# Substitutions in a minibinder against a molybdate transport regulator

The target, the molybdate transport system regulatory protein of Alphaproteobacteria or one domain of it: MLKIKIQIYCGDEIAMGPGKADLLDAIVSEGSISGAGRKLGMSYRRCWLLVDVMNRCWDMPLVATSSEGARLTERGAEILRDYRDLQEKVCTAGAQGGRALEQYVRAQPLAARAQS

The starting design, a 63-residue minibinder: GARERALRYIRNLAGNPEDRRLARRASREFRRRVREAERESGPPSDAEIERIKRRALNIFADF

Structure prediction before any mutation:
């Protein structure tokens, strides 16, 4: 199976990728960073690391917090939508272009060679 | 010093078993990059340590 991971960099930091996009979706559905973390099996601190990176990498912050929880900013929703559109287009092209390679792939690898 | 503080920061991100595994990977990557910097230019400055930490922390975003 072909797997494609799209990462957008800002300097040395990953500004967006599949996991950060999933975190943004989870923030929308759960209304809080802690709830998003529980949904994705990530610690609260890991979630905050990822949010901090996103809020520093783009031209505007993507996630806003208050005493009542967390949500996407307008720019955050725009970037998430555009990232998912990009992801879909790349995955569609990859499935078409990768079909020939997949015909040669085994269902399971051969057993690993024993080491001397 | 700055090296020890960076490793402590990385370890403190781990709040569950999955994150502990990622923190171990990130700590290994951090140490590897510090050794590389030392070979190239001698002991890294505090600013270089922070940059190396940020780069190693990408492991937490890699999913």
């Amino acid at each position: 199976m072909l797997k494609i991971k799209i990462q957008i960099y800002c300097g040395d930091e990953i500004a967006m990728g599949p996991g950060k996009a999933d975190l943004l979706d989870a923030i929308v559905s759960e209304g809080s960073i802690s709830g998003a973390g529980r949904k994705l099996g990530m610690s609260y601190r890991r979630c905050w690391l990822l949010v901090d990176v996103m809020n520093r990498c783009w031209d505007m912050p993507l996630v806003a917090t208050s005493s009542e929880g967390a949500r996407l900013t307008e720019r955050g929703a725009e970037i998430l939508r555009d990232y998912r559109d990009l992801q879909e287009k790349v995955c569609t092209a990859g499935a078409q272009g990768g079909r020939a390679l997949e015909q040669y792939v085994r269902a399971q690898p051969l057993a690993a060679r024993a080491q001397s | 010093g700055a090296r020890e503080r960076a490793l402590r920061y990385i370890r403190n991100l781990a709040g569950n078993p999955e994150d502990r595994r990622l923190a171990r990977r990130a700590s290994r990557e951090f140490r590897r990059r510090v050794r590389e910097a030392e070979r190239e230019s001698g002991p890294p400055s505090d600013a270089e340590i922070e940059r190396i930490k940020r780069r190693a922390l990408n492991i937490f975003a890699d999913f």

The site has two sides. On one, the target's Gly41–Ser43 loop leads into a helix bearing Arg45, Arg46, Leu49 and Leu50. The binder meets this surface with Asn12, Leu13, Asn16, Asp19 and Leu22 from its first two helices and their connecting loop, and with Leu57, Phe60 and Phe63 near its C terminus. On the other, the binder's third helix runs past target Asp12, Glu13 and Ile14, and its tail approaches target Lys5, Gly19 and Lys20.

All structures here, and all judgments of stronger, weaker or unchanged binding, are computed rather than measured. Each trial modifies the baseline, meaning the best design so far, and is compared with it.

## Trial 1: Asn16Arg

Asn16Arg is expected to weaken the complex. In the loop after the binder's first helix, Asn16 hydrogen-bonds to the backbone of target Gly41. Arginine gives up that bond to lie against target Met42 and Ser43, and binder Asp19 loses its packing against target Arg46. The short amide seems to fit this loop better, and Asn16 stays.

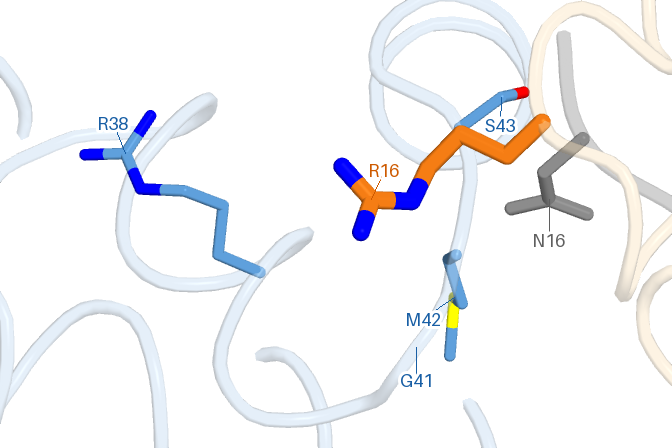
Asn16Arg, with the old side chain in gray, the new one in orange, and target Arg38, Gly41, Met42 and Ser43 in blue. Here and below, any dashes link polar atoms that lie close in one sampled model; the discussion ignores those that don't recur across predictions.

## Trial 2: Phe63Met

Against the baseline, Phe63Met is predicted to make a far poorer binder. The terminal phenylalanine nestles among target Gly19, Met42, Arg46 and Leu50, with a main-chain hydrogen bond to Gly19. The methionine variant cannot be placed reliably on the target, perhaps because a flexible chain fills that space less well than a flat ring. The substitution is dropped.

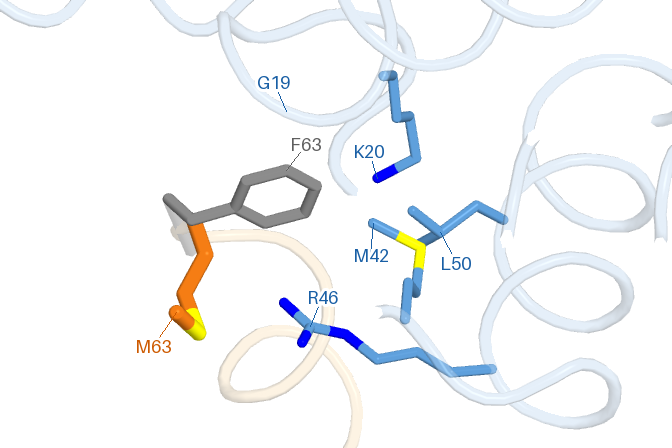
Phe63Met among target Gly19, Lys20, Met42, Arg46 and Leu50.

## Trial 3: Asp19Phe

Once Asp19Phe is introduced, modelled binding becomes much weaker. From the binder's second helix, Asp19 hydrogen-bonds to both the backbone and side chain of target Ser43 and forms a salt bridge with target Arg46. A phenyl ring can do neither, which probably explains why no convincing bound arrangement emerges. The baseline keeps its aspartate.

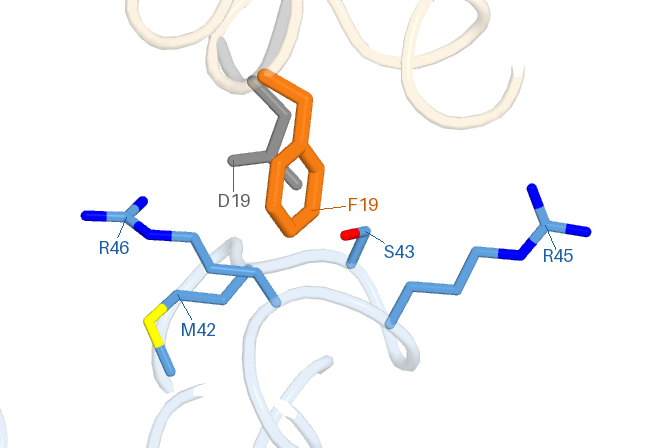
Asp19Phe laid onto the earlier design's pose, beside target Met42, Ser43, Arg45 and Arg46.

## Trial 4: Leu13Met

Leu13Met is a probable impairment to predicted binding. Leu13, in the binder's first helix, rests against target Arg45 and Leu49 while its backbone bonds to target Ser43. Methionine keeps the packing and also reaches target Arg46, but the hydrogen bond goes. So do those from binder Asn12 to target Arg45 and from binder Asp19 to the Ser43 backbone, along with Asp19's packing against Arg46. The longer side chain may nudge this whole region out of register, and it is not kept.

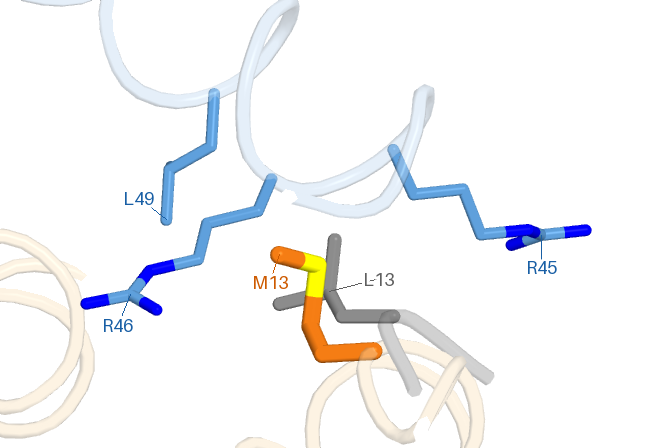
Leu13Met with target Arg45, Arg46 and Leu49.

## Trial 5: Arg51Ser and Ala61Tyr

The predicted effect of Arg51Ser with Ala61Tyr is much weaker binding. Both original residues, in the binder's third helix, only graze the target: Arg51 at Asp12, and Ala61 at Ile14, Lys20 and Leu50. The variant has no dependable placement and is set aside. Tyrosine may be too bulky, or the lost positive charge may matter, but the pair does not separate these possibilities.

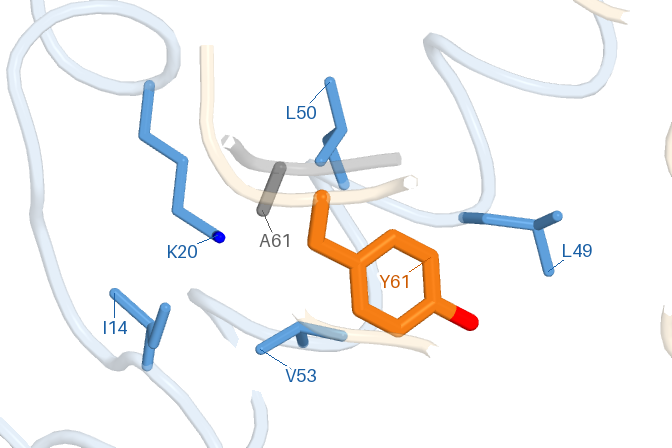
Ala61Tyr near target Ile14, Lys20, Leu49, Leu50 and Val53.

## Trial 6: Asn16Asp and Asp62Met

With Asn16Asp and Asp62Met, computed affinity falls sharply. In the baseline, binder Asn16 bonds to the backbone of target Gly41, and binder Asp62 pairs with target Lys5. Aspartate lacks the amide's hydrogen-bond donor and methionine has no charge, so either could be responsible. How the variant would sit is uncertain, and neither substitution is retained.

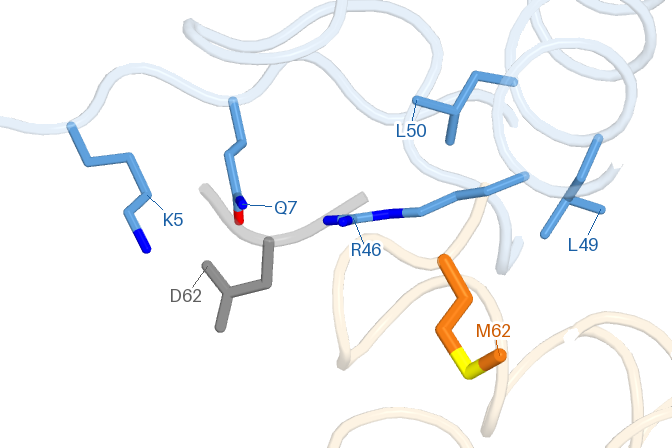
Asp62Met superposed on the earlier design's pose, with target Lys5, Gln7, Arg46, Leu49 and Leu50.

## Trial 7: Leu13Trp

Leu13Trp is expected to weaken the complex greatly. Where the binder's leucine fits against target Arg45 and Leu49, tryptophan yields no trustworthy complex. Taken with the milder setback from methionine, this suggests a snug space that tolerates a large indole even less than a longer chain. Leu13 remains.

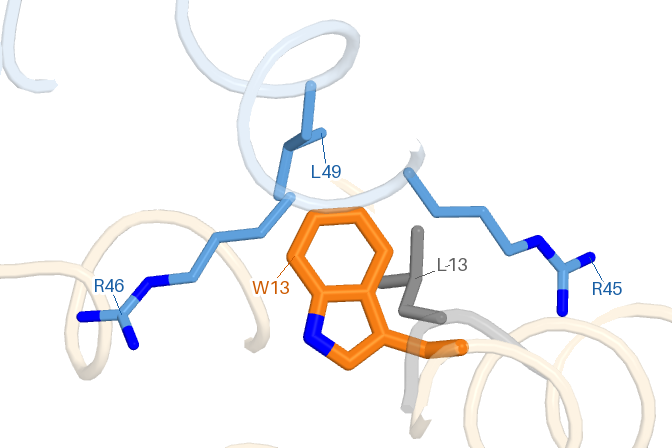
Leu13Trp beside target Arg45, Arg46 and Leu49.

## Trial 8: Leu57Ala and Phe60Val

Relative to the baseline, Leu57Ala with Phe60Val is predicted to give a far poorer binder. Both original residues reach from the binder's third helix to cover target Leu49, and Phe60 also lies along target Arg46. Shrinking them together presumably removes too much hydrophobic contact, although their separate shares are unknown. No clear binding mode is found, and the baseline stands.

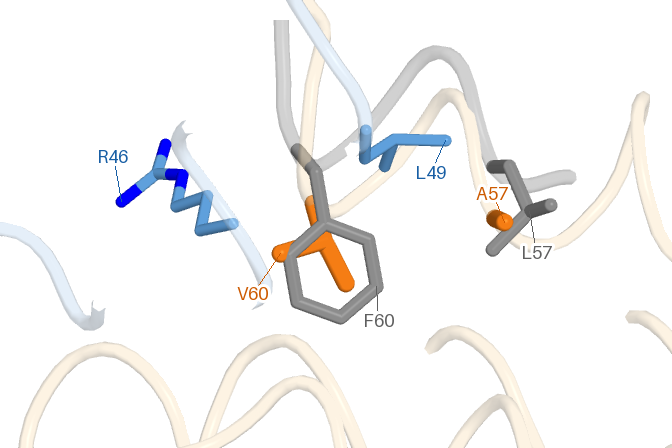
Leu57Ala and Phe60Val with target Arg46 and Leu49.

## Trial 9: Ala61Asp and Phe63Pro

Once Ala61Asp and Phe63Pro are in place, the design is predicted to bind more tightly. Where alanine hardly reached the target, binder Asp61 packs against target Ile14 and Lys20 and forms a salt bridge with the lysine. Binder Pro63 surrenders the phenylalanine's packing and its bond to target Gly19, merely brushing target Arg46.

The new charge pair plausibly outweighs that loss, though proline could also help by stiffening the tail. Neither is tested alone, and both enter the baseline.

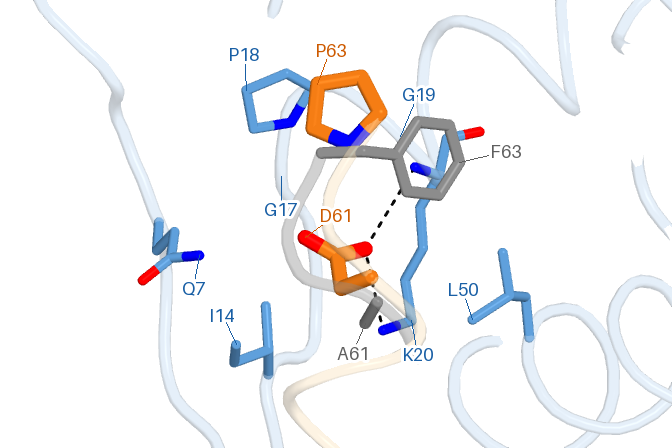
Ala61Asp and Phe63Pro with target Gln7, Ile14, Gly17 through Lys20, and Leu50.

## Trial 10: Phe60Lys

Phe60Lys comes out as a severe impairment to modelled binding. The binder's ring lies across target Leu49 and Arg46, and its backbone hydrogen-bonds to that arginine. Lysine removes the aromatic surface and would bring a positive charge near Arg46, both likely reasons why the variant cannot be positioned with confidence. Phe60 is kept.

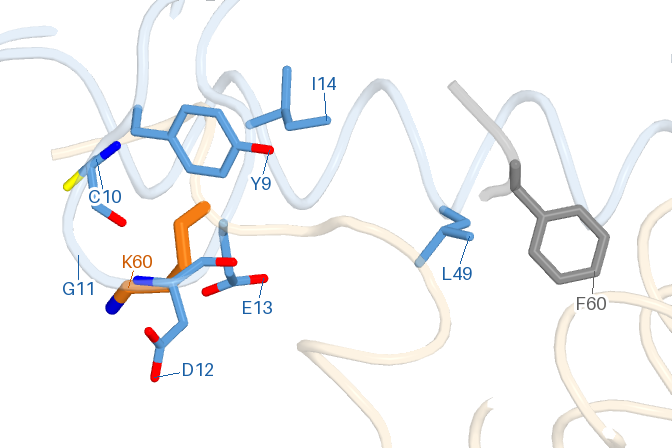
Phe60Lys laid onto the earlier design's pose, with target Tyr9 through Ile14 and Leu49.

## Trial 11: Arg54Asn

The expected effect of Arg54Asn is weaker binding. Arg54, in the binder's third helix, has mixed surroundings: it touches target Glu13 but lies close to the like charge of target Arg56. Asparagine keeps the Glu13 contact and removes the repulsion, so the result suggests that attraction to the glutamate is worth more. The baseline is unchanged.

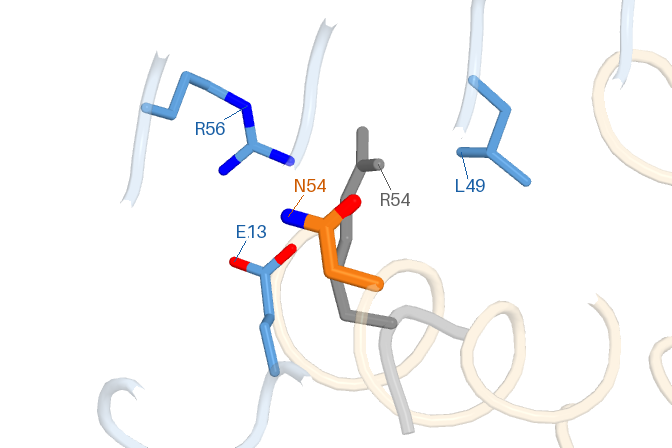
Arg54Asn near target Glu13, Leu49 and Arg56.

## Trial 12: Arg54Glu

Arg54Glu sends predicted affinity steeply down. A glutamate might in principle pair with target Arg56, but it would also face target Glu13, and no reliable complex results. With a neutral residue worse than arginine and an acidic one far worse, Glu13 appears to set the charge preference here. This substitution is also discarded.

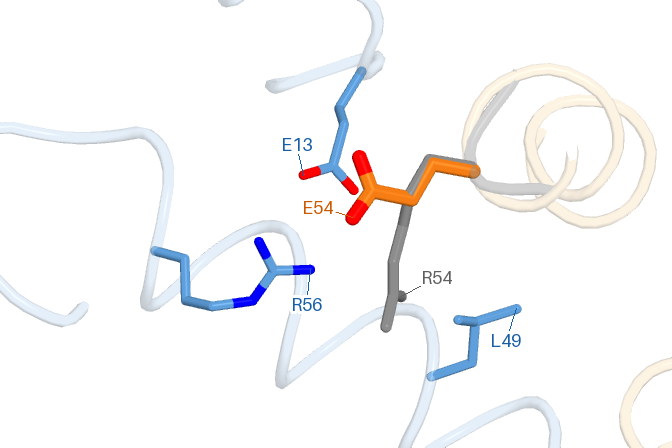
Arg54Glu with target Glu13, Leu49 and Arg56.

## Trial 13: Arg54Lys

Arg54Lys is expected to strengthen the complex. Lysine still rests against target Glu13 and now forms a salt bridge with it, although target Arg56 remains close and binder Asn58 loses its bond to the backbone of target Ile14. Lysine may present the positive charge more suitably, but the bridge does not persist in later models, so that reading is tentative. Lys54 joins the baseline.

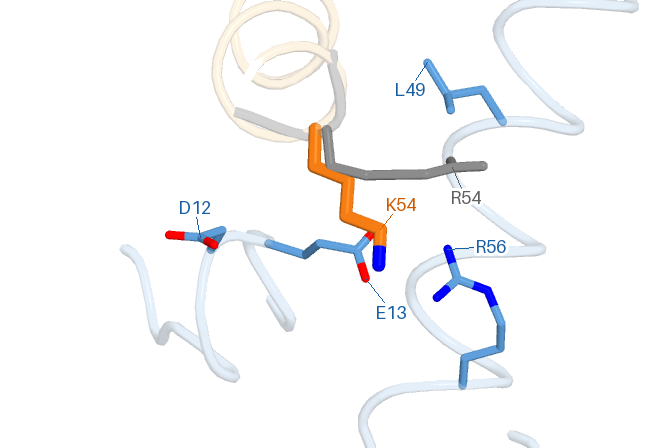
Arg54Lys among target Asp12, Glu13, Leu49 and Arg56.

## Trial 14: Asn12Glu and Arg55Ser

Against the new baseline, Asn12Glu with Arg55Ser is predicted to leave a poorer binder. Binder Glu12 preserves the backbone hydrogen bond to target Arg45. Binder Ser55, however, scarcely reaches target Asp12, where arginine provided both packing and a salt bridge. That loss is the more visible explanation, though it is not isolated. Binder Asn58 regains its bond to target Ile14, apparently without compensating, and the pair is dropped.

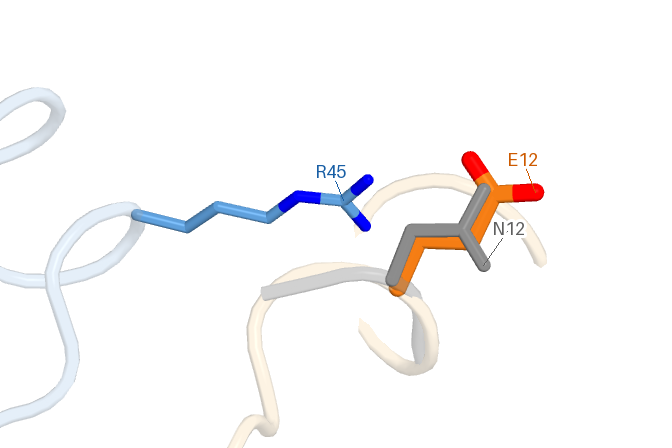
Asn12Glu beside target Arg45.

## Trial 15: Leu13Lys and Leu57Ile

With Leu13Lys and Leu57Ile introduced, computed binding becomes far weaker. Both binder leucines contact target Leu49. Lysine would put a charge at this nonpolar patch, next to target Arg45, while isoleucine moves the side-chain branch closer to the helix backbone. The lysine looks more disruptive, but without a credible bound structure or separate tests that is only an inference. Both leucines stay.

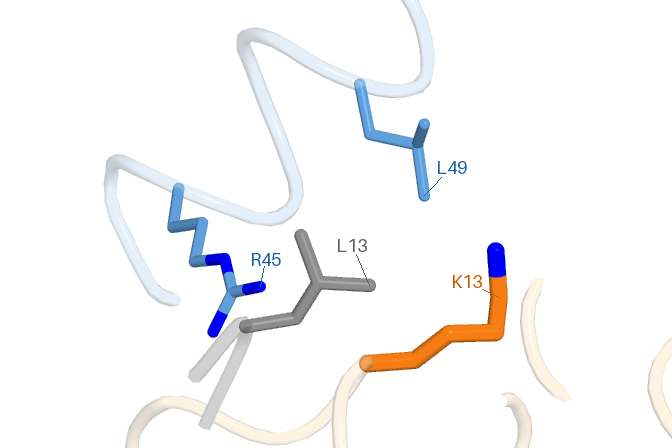
Leu13Lys with target Arg45 and Leu49.

## Trial 16: Asn12Gln

Asn12Gln is probably a wash, with predicted binding about the same. The binder's hydrogen bond to target Arg45 comes from the backbone at this position and survives the change, which may be why a longer amide matters so little. The baseline keeps Asn12.

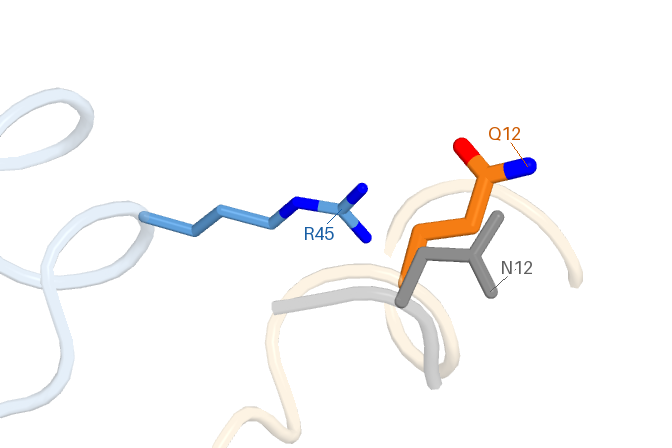
Asn12Gln next to target Arg45.

## Trial 17: Asp19Glu

The predicted effect of Asp19Glu is stronger binding. Binder Glu19 retains the salt bridge with target Arg46 and the bond to the backbone of target Ser43. It gives up the bond to the serine side chain but gains packing against target Met42 and Ser43. The extra methylene seems to broaden the contact while preserving the carboxylate that phenylalanine lacked. Glu19 is carried forward.

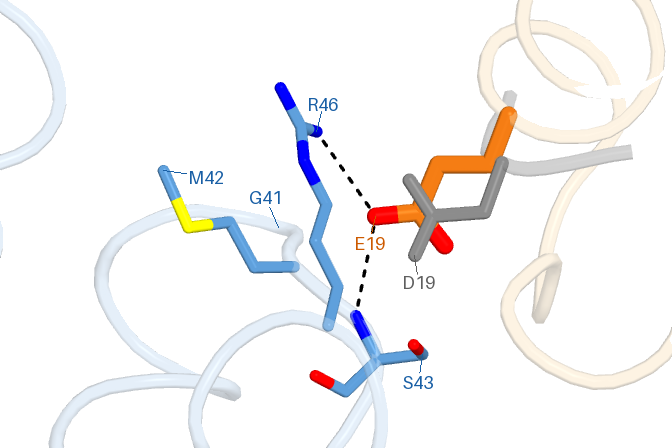
Asp19Glu with target Gly41, Met42, Ser43 and Arg46.

## Trial 18: Lys54Arg and Phe60Trp

For Lys54Arg with Phe60Trp, computed affinity is down by a wide margin. Binder Arg54 still touches target Glu13, and binder Trp60 keeps the phenylalanine's contacts with target Arg46 and Leu49. Nearby, binder Asp61 leaves target Ile14 and gains contacts with target Gly17, Gly19 and the Lys20 backbone, while binder Asp62 loses its bond to Gly19.

The reversion undoes an earlier gain and the larger ring may displace the tail, but the contacts do not readily explain so large a drop. Neither substitution is kept.

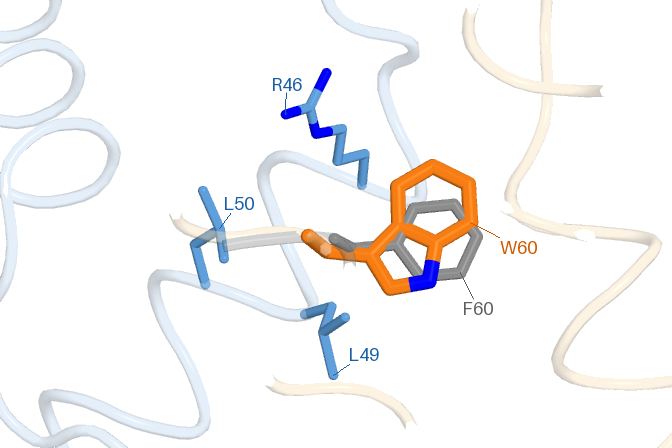
Phe60Trp beside target Arg46, Leu49 and Leu50.

## The final design: Asp19Glu, Arg54Lys, Ala61Asp and Phe63Pro

The best design overall is the one from trial 17: GARERALRYIRNLAGNPEERRLARRASREFRRRVREAERESGPPSDAEIERIKKRALNIFDDP

It is predicted to bind far better than the starting design, and its interface is modelled with confidence. In its tail, Asp62 now lies against target Lys5 and Pro18 and hydrogen-bonds to target Gln7 and the backbone of target Gly19.

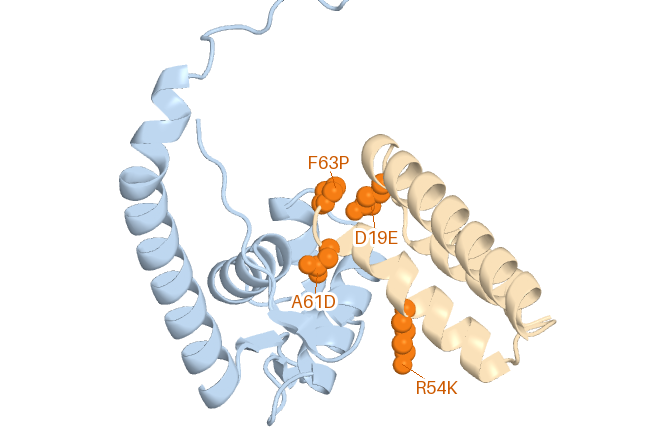
The final complex, with the target in pale blue, the binder in pale orange, and the Asp19Glu, Arg54Lys, Ala61Asp and Phe63Pro side chains as orange spheres.

## What this target wants from a binder

The predictions favor a closely fitted hydrophobic center around target Leu49 and the neighboring Arg45 and Arg46, supplied by binder Leu13, Leu57 and Phe60. Methionine or tryptophan at 13 and lysine at 60 are each disfavored alone. Other changes of size, shape or charge in this center also fare badly, though they appear only in pairs.

Along the target's Gly41–Ser43 loop, the models prefer asparagine at binder position 16 and a carboxylate at 19, with glutamate best at linking target Ser43 and Arg46. Arginine at 16 and phenylalanine at 19 are best avoided, whereas binder position 12 accepts either amide.

On the other side, the predictions favor complementary charges. Binder position 54 does best with lysine facing target Glu13, and worst with an acid. On the less direct evidence of paired substitutions, binder Arg55 suits target Asp12, Asp61 suits target Lys20, and Asp62 suits the surface around target Lys5. At the binder's C terminus, methionine is a poor replacement for Phe63, yet the ring can be given up when Pro63 arrives together with Asp61.